Q: The target is a Pseudomonas YafQ family toxin from a type II toxin-antitoxin system, and the binder is a 69-residue minibinder.

Target: MAKKPPKQAQNESPDPKRAALPRRVDYTAEFGKSWERHNRAGRSDMKAMREVMTMIWMGQPLPPSYRDHELRGEWEGTRECHVGGDFLLIYQATEREVVFVDLGTHSELFR

Starting design: MSKKKREKLKLEATTETGVTLTATINAEGLEPSDAFMIAMRLAKDIKDRDDRNEIIVLLYRQIMAYLAE

Folding the sequences together gives this model.
Amino acid sequence: MAKKPPKQAQNESPDPKRAALPRRVDYTAEFGKSWERHNRAGRSDMKAMREVMTMIWMGQPLPPSYRDHELRGEWEGTRECHVGGDFLLIYQATEREVVFVDLGTHSELFR
Amino acid sequence: MSKKKREKLKLEATTETGVTLTATINAEGLEPSDAFMIAMRLAKDIKDRDDRNEIIVLLYRQIMAYLAE
Repeated sequence: MAKKPPKQAQNESPDPKRAALPRRVDYTAEFGKSWERHNRAGRSDMKAMREVMTMIWMGQPLPPSYRDHELRGEWEGTRECHVGGDFLLIYQATEREVVFVDLGTHSELFR
Repeated sequence: MSKKKREKLKLEATTETGVTLTATINAEGLEPSDAFMIAMRLAKDIKDRDDRNEIIVLLYRQIMAYLAE
């Protein structure tokens, strides 16, 4: 018969070797077409757009300068952020998924 | 010394279900901000959403590892 000394506390911590995966991602056909158009034209800051998209995918908070906010009305369920000037990104995000919906200038998106 | 070598990067990723994607991309001027979009574009034709998203993560990591060399 073995006797054990009393234990004072149990120590549990998450396995630090496992990193959470980024959220699932998809994009619309409209986003793809708008991306190609702006990328080919060369007048829009596509580097900043890729940076914002990466932050959103990774779940990083966006700096206040992006003025990220919910849209209402017929765009309900989407968010808009300002990538620079009048260049906008429209997307949906939940805890589990990001969908890039469209990008472009205000007049392109809301005409 | 000699000019920095070739700007082709070979990528290969296999999901846990056995779906494999191989690709060679132009690495000229490649920056960290490019990695996510490239991964998304390379994976776009994978129909299963779980496999597609796993490939996106694997490719993103390979590109970022290349850039960190």

How does this design sit on the toxin?

A: Every structure and outcome here is computed, and none is measured. The binder presents two helices. On the first, Phe36, Met37 and Met40 cover a largely hydrophobic patch of the target. The second lies along the target's strand from Arg24 to Asp26 and reaches its Trp57. Salt bridges line the edges. This is our working design, against which each mutant is compared until one improves on it.

Q: Binder Phe36 rests against the target's Val25, Met53, Thr54, Trp57 and Phe100. What does F36D do?

A: It gives a large predicted loss, and the binder can no longer be placed reliably. Burying a carboxylate in that hydrophobic patch probably strips it of water with little compensation.

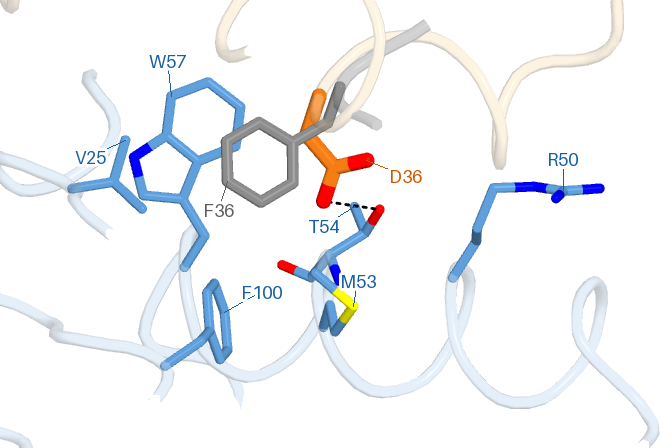
F36D, with the old side chain in gray, the new one in orange, and target Val25, Arg50, Met53, Thr54, Trp57 and Phe100 in blue. Only one of the repeated predictions is pictured each time, with dashes for its possible hydrogen bonds; the description keeps to bonds found in a majority of the models.

Q: Binder Asp50 forms a salt bridge with target Arg24. What about D50Q?

A: The prediction is about level, so Asp50 stays. Gln50 has no lasting contact with the target, and binder Met40 leaves target Phe100. This salt bridge appears dispensable, as those at an interface's edge often are.

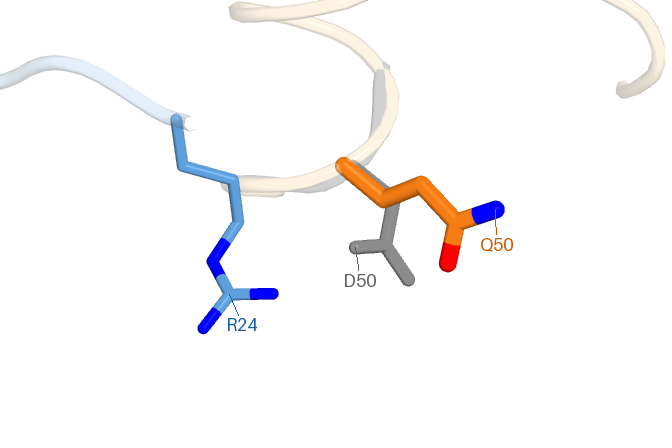
D50Q beside target Arg24.

Q: And F36S, which takes the binder's ring out of the hydrophobic patch?

A: There is no clear predicted gain or loss, and Phe36 is retained. Ser36 hydrogen-bonds to target Thr54 and touches Trp57, while binder Met37 trades target Met53 for Tyr27. These contacts may offset the missing ring, without the cost of burying a charge.

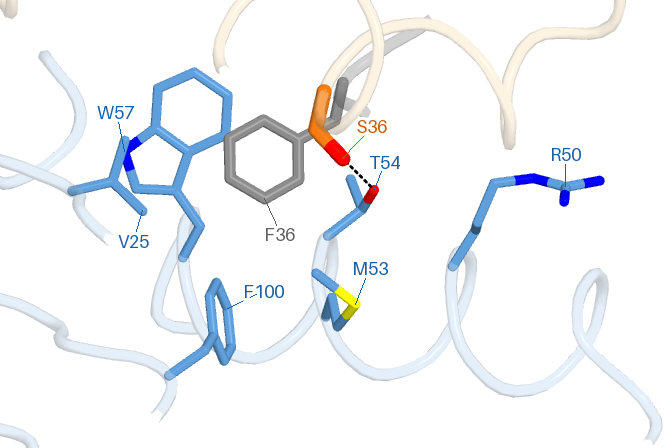
F36S among target Val25, Met53, Thr54, Trp57 and Phe100.

Q: Binder Asn53 lies against target Arg24 and hydrogen-bonds to the backbone of Val25. How does N53L fare?

A: The predicted loss is large, with no dependable binding arrangement. Leucine is similar in size but its side chain cannot hydrogen-bond, so it probably leaves the target's backbone without a partner.

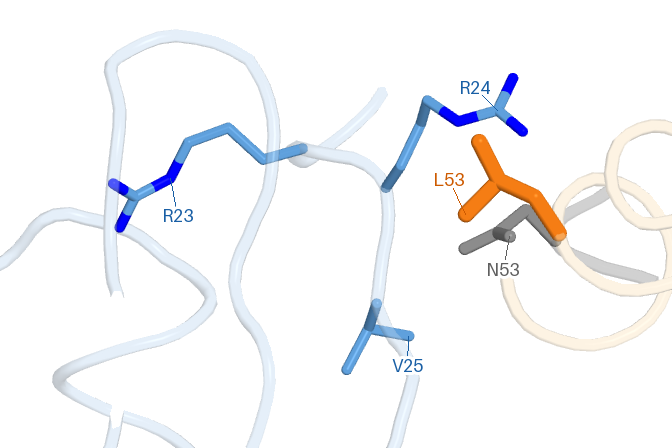
N53L beside target Arg23, Arg24 and Val25.

Q: What if D50E lengthens the binder's acid that pairs with target Arg24?

A: The prediction hardly moves, and the change is not kept. Glu50 makes the same salt bridge, so the position seems to accommodate either length.

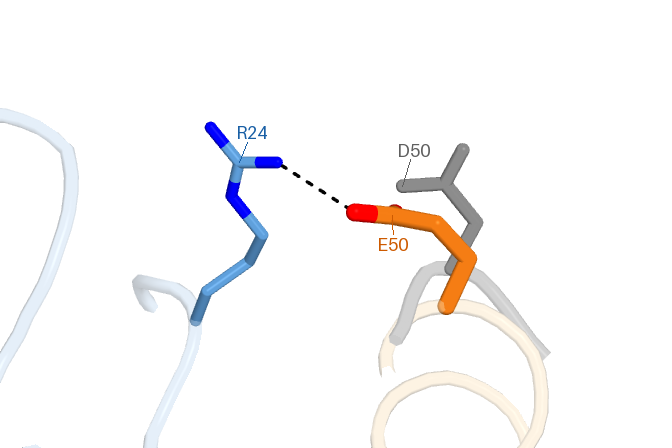
D50E with target Arg24.

Q: Binder Tyr60 leans on target Trp57. What happens with Y60R?

A: A predicted loss follows. Arg60 still meets Trp57, but binder Met37 loses target Met53. Arginine's flat, charged end can lie against a tryptophan, though here it seems an imperfect substitute for tyrosine's ring.

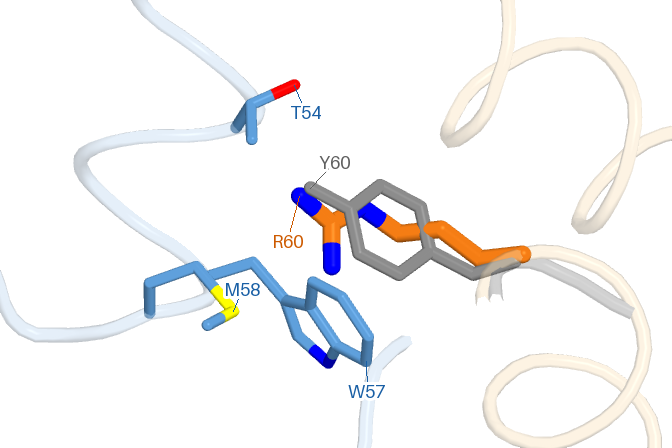
Y60R near target Thr54, Trp57 and Met58, with the old binder overlaid on the new pose.

Q: Binder Met40 contacts the target's Val25, Tyr27 and Phe100. What comes of M40A?

A: This mutant shows a large predicted loss. Ala40 makes no consistent contact, and binder Phe36 loses target Thr54. A methyl group is probably too short to fill the space methionine occupies.

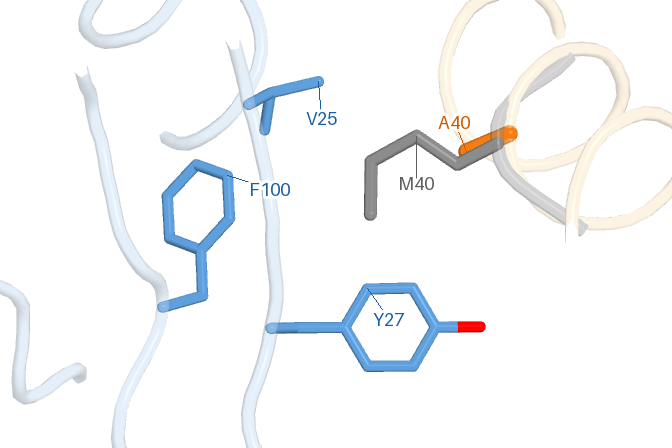
M40A facing target Val25, Tyr27 and Phe100.

Q: Binder Ile56 also touches target Trp57. What about I56Q?

A: It brings a large predicted loss. Gln56 only grazes target Val25, and binder Met40 parts from target Phe100. A flexible polar amide likely covers this nonpolar surface less well than a branched hydrocarbon.

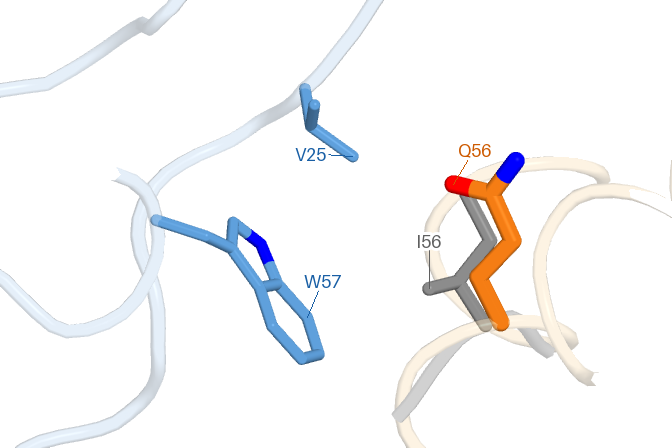
I56Q near target Val25 and Trp57.

Q: Y60W enlarges the binder's ring against target Trp57. How does that turn out?

A: As a predicted loss, even though Trp60 reaches both Trp57 and Met58 on the target. The contacts alone do not explain it, and touching more residues need not mean a better fit.

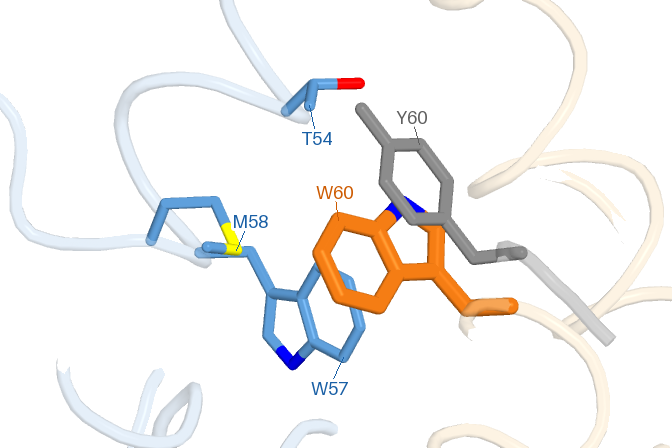
Y60W with target Thr54, Trp57 and Met58.

Q: And Y60V, putting a small branched side chain at that Trp57 contact?

A: Here the predicted loss is large. Val60 still touches target Trp57, but presumably cannot supply the broad face of a ring.

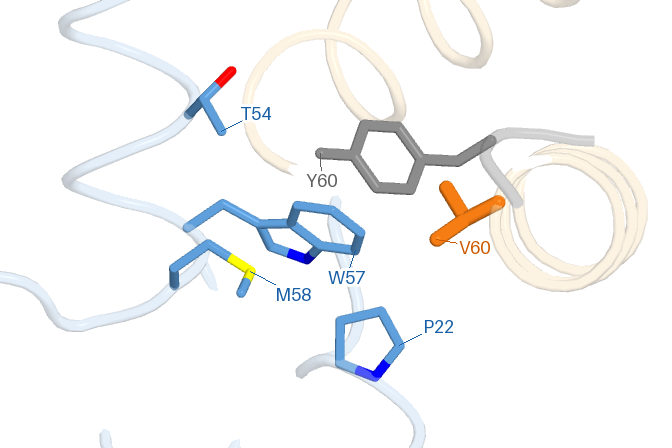
Y60V with target Pro22, Thr54, Trp57 and Met58.

Q: Glu31, in a binder loop, forms a salt bridge with target Lys47. What does E31P do?

A: The result is a predicted loss. Pro31 has no stable partner, binder Met40 loses target Phe100, and the bridge from binder Arg49 to target Glu97 disappears. Either the missing charge or proline's constraint on the loop could be responsible.

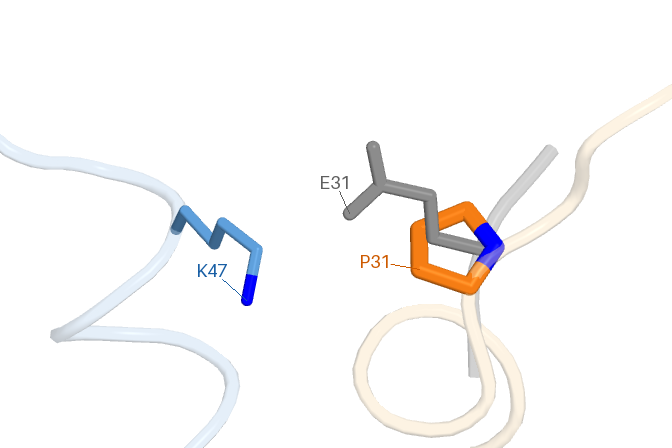
E31P beside target Lys47.

Q: What if Y60M replaces the binder's ring on target Trp57 with a flexible chain?

A: That gives a large predicted loss and leaves the binder's placement uncertain. Methionine and valine fare worse than arginine and tryptophan, suggesting that a flat group matters more here than hydrophobicity alone.

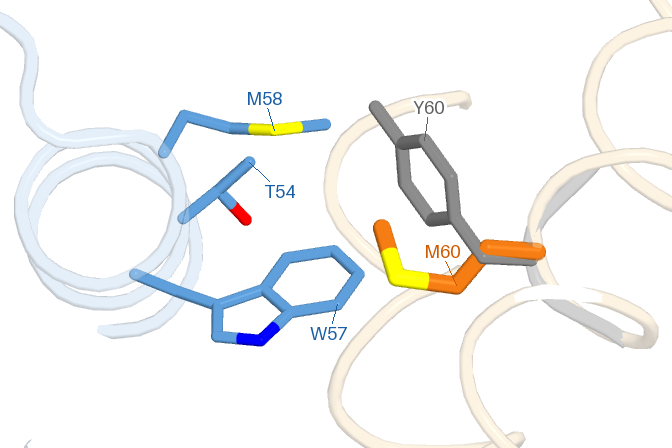
Y60M near target Thr54, Trp57 and Met58, with the mutant overlaid on the earlier design's pose.

Q: How about N53Y, where the binder's asparagine meets target Arg24 and the Val25 backbone?

A: A large predicted loss results. Tyr53 hydrogen-bonds to the backbone of target Pro22 instead and lies against Arg23 and Arg24, while binder Met40 loses target Val25. Together with leucine, this suggests that the site needs a compact side chain bonding specifically to Val25.

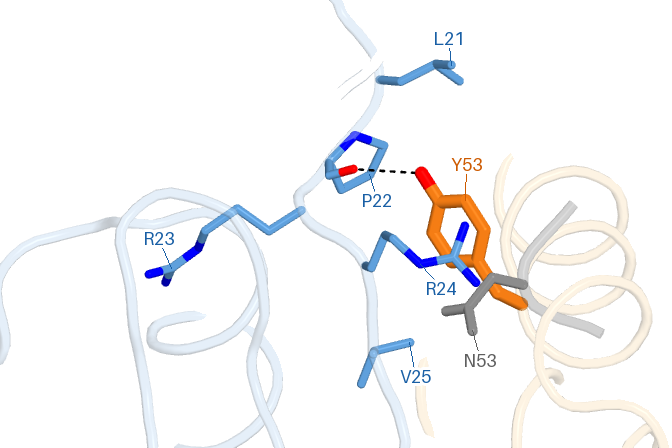
N53Y alongside target Leu21, Pro22, Arg23, Arg24 and Val25.

Q: Asp45 sits in a binder loop and has no regular contact with the target. What does D45G do?

A: It yields a predicted gain, and this mutant becomes the working design. Gly45 has no regular contact either, so the contacts offer no explanation. Glycine allows backbone angles that other residues disfavor, and may ease the turn between the helices.

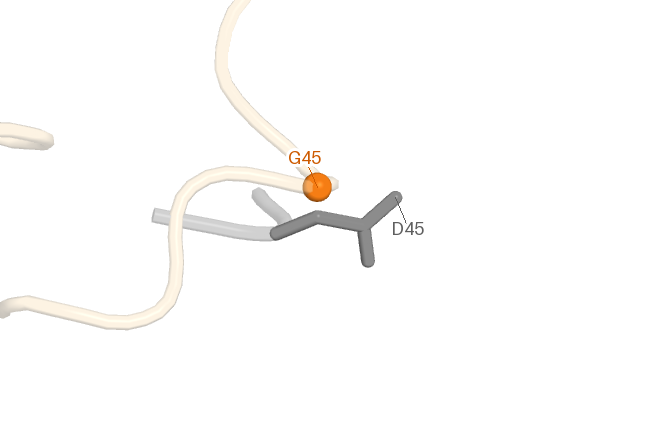
D45G, with no target residue close enough to be drawn.

Q: With Gly45 in place, binder Phe36 still touches target Val25, Met53, Thr54, Trp57 and Phe100. What about F36R?

A: The predicted loss is large, and no trustworthy pose emerges. Since aspartate behaves similarly while serine is tolerated, the patch seems to reject charge of either sign.

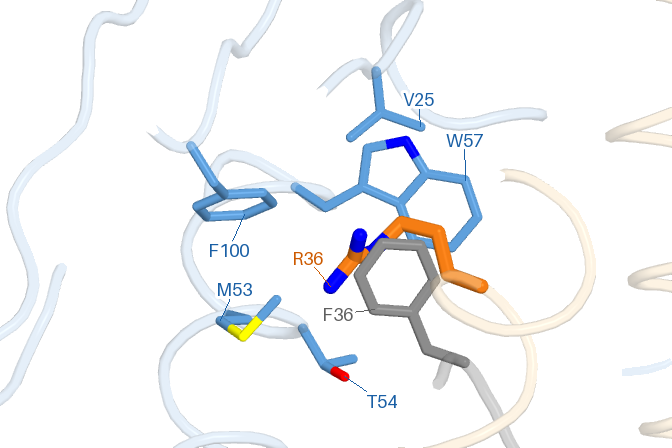
F36R among target Val25, Met53, Thr54, Trp57 and Phe100.

Q: In the working design, binder Met37 lies against target Trp35 and Arg50. How does M37E compare?

A: It is predicted to be about even, so Met37 stays. Glu37 keeps both contacts, although a backbone hydrogen bond from binder Ser33 to target Arg50 goes. Glutamate's carbon stem may preserve the packing, with the nearby arginine making its charge tolerable.

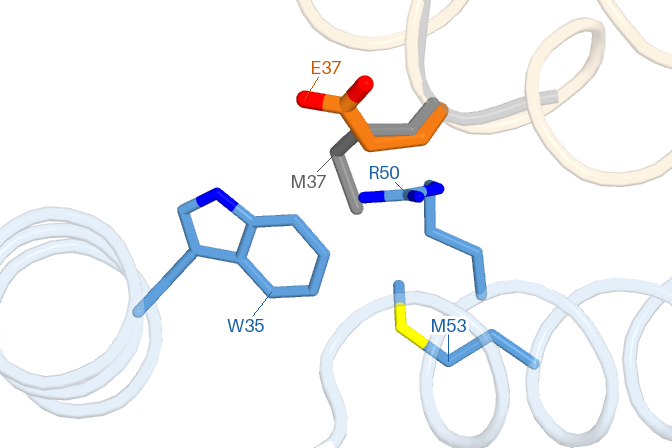
M37E with target Trp35, Arg50 and Met53.

Q: What does F36L do, replacing the binder's ring in the hydrophobic patch with leucine?

A: It produces a predicted gain and joins D45G in the working design. Leu36 keeps target Met53, Trp57 and Phe100. Binder Met37 gains target Tyr27 and Phe31 while leaving Arg50, binder Met40 gains target Asp26, and binder Ser33 leaves target Glu51. A smaller residue that is still nonpolar may let the neighboring side chains settle more snugly.

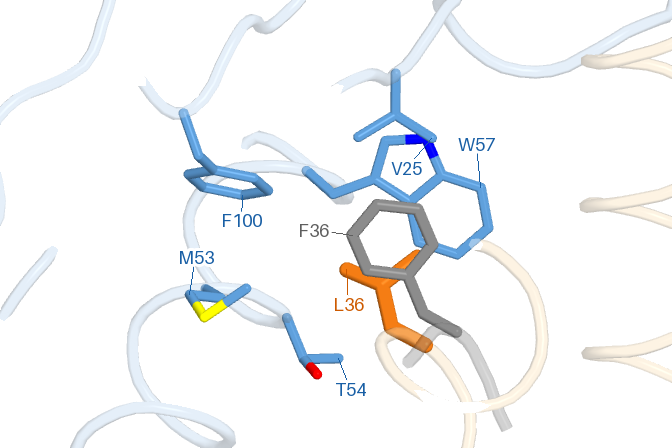
F36L among target Val25, Met53, Thr54, Trp57 and Phe100.

Q: Binder Glu54, on the second helix, has no persistent target contact. What about E54Q?

A: The prediction is essentially unchanged, and Glu54 stays. Gln54 finds no persistent partner either, so this charge probably matters little.

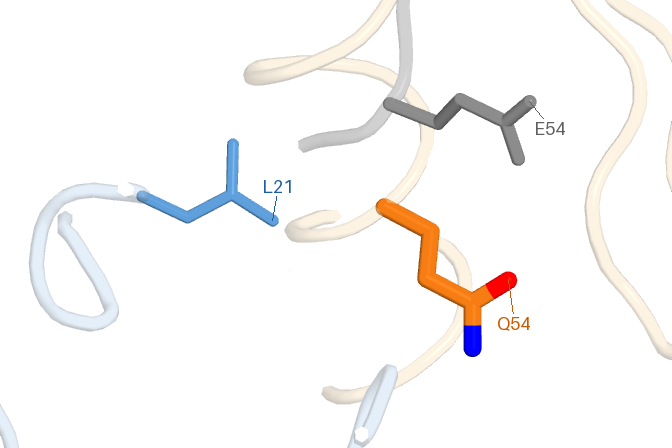
E54Q near target Leu21.

Q: Which design comes out best overall?

A: The one carrying D45G and F36L, with a large predicted gain over the start and a confidently modelled interface.

Final design: MSKKKREKLKLEATTETGVTLTATINAEGLEPSDALMIAMRLAKGIKDRDDRNEIIVLLYRQIMAYLAE

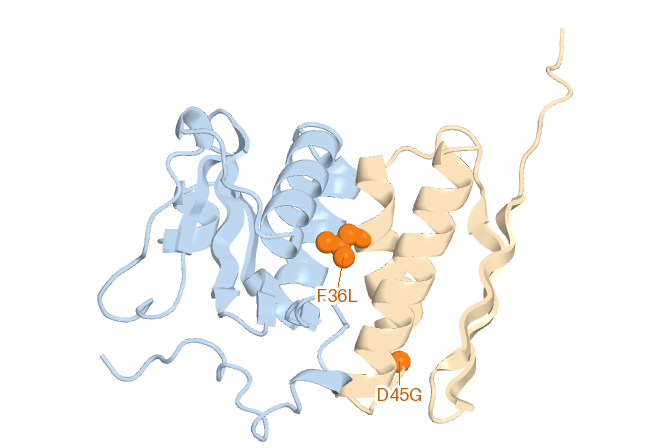
The final complex, with the target in pale blue, the binder in pale orange, and the changes D45G and F36L marked by orange spheres.

Q: What does this target want from a binder?

A: The predictions favor uncharged packing at the center. At binder position 36, leucine does best of the residues tried against target Met53, Trp57 and Phe100. Position 40 favors methionine's reach toward target Val25, Tyr27 and Phe100, and position 56 a nonpolar side chain such as isoleucine. Binder Asn53 supplies the hydrogen bond to the target's Val25 backbone, and binder Tyr60 is the preferred partner for target Trp57.

Around that center, the predictions favor glycine at binder position 45 and keeping Glu31 opposite target Lys47, while binder positions 37, 50 and 54 tolerate the changes tried. They argue against charge at 36, trimming 40 to alanine, glutamine at 56, proline at 31, and replacing Asn53 or Tyr60.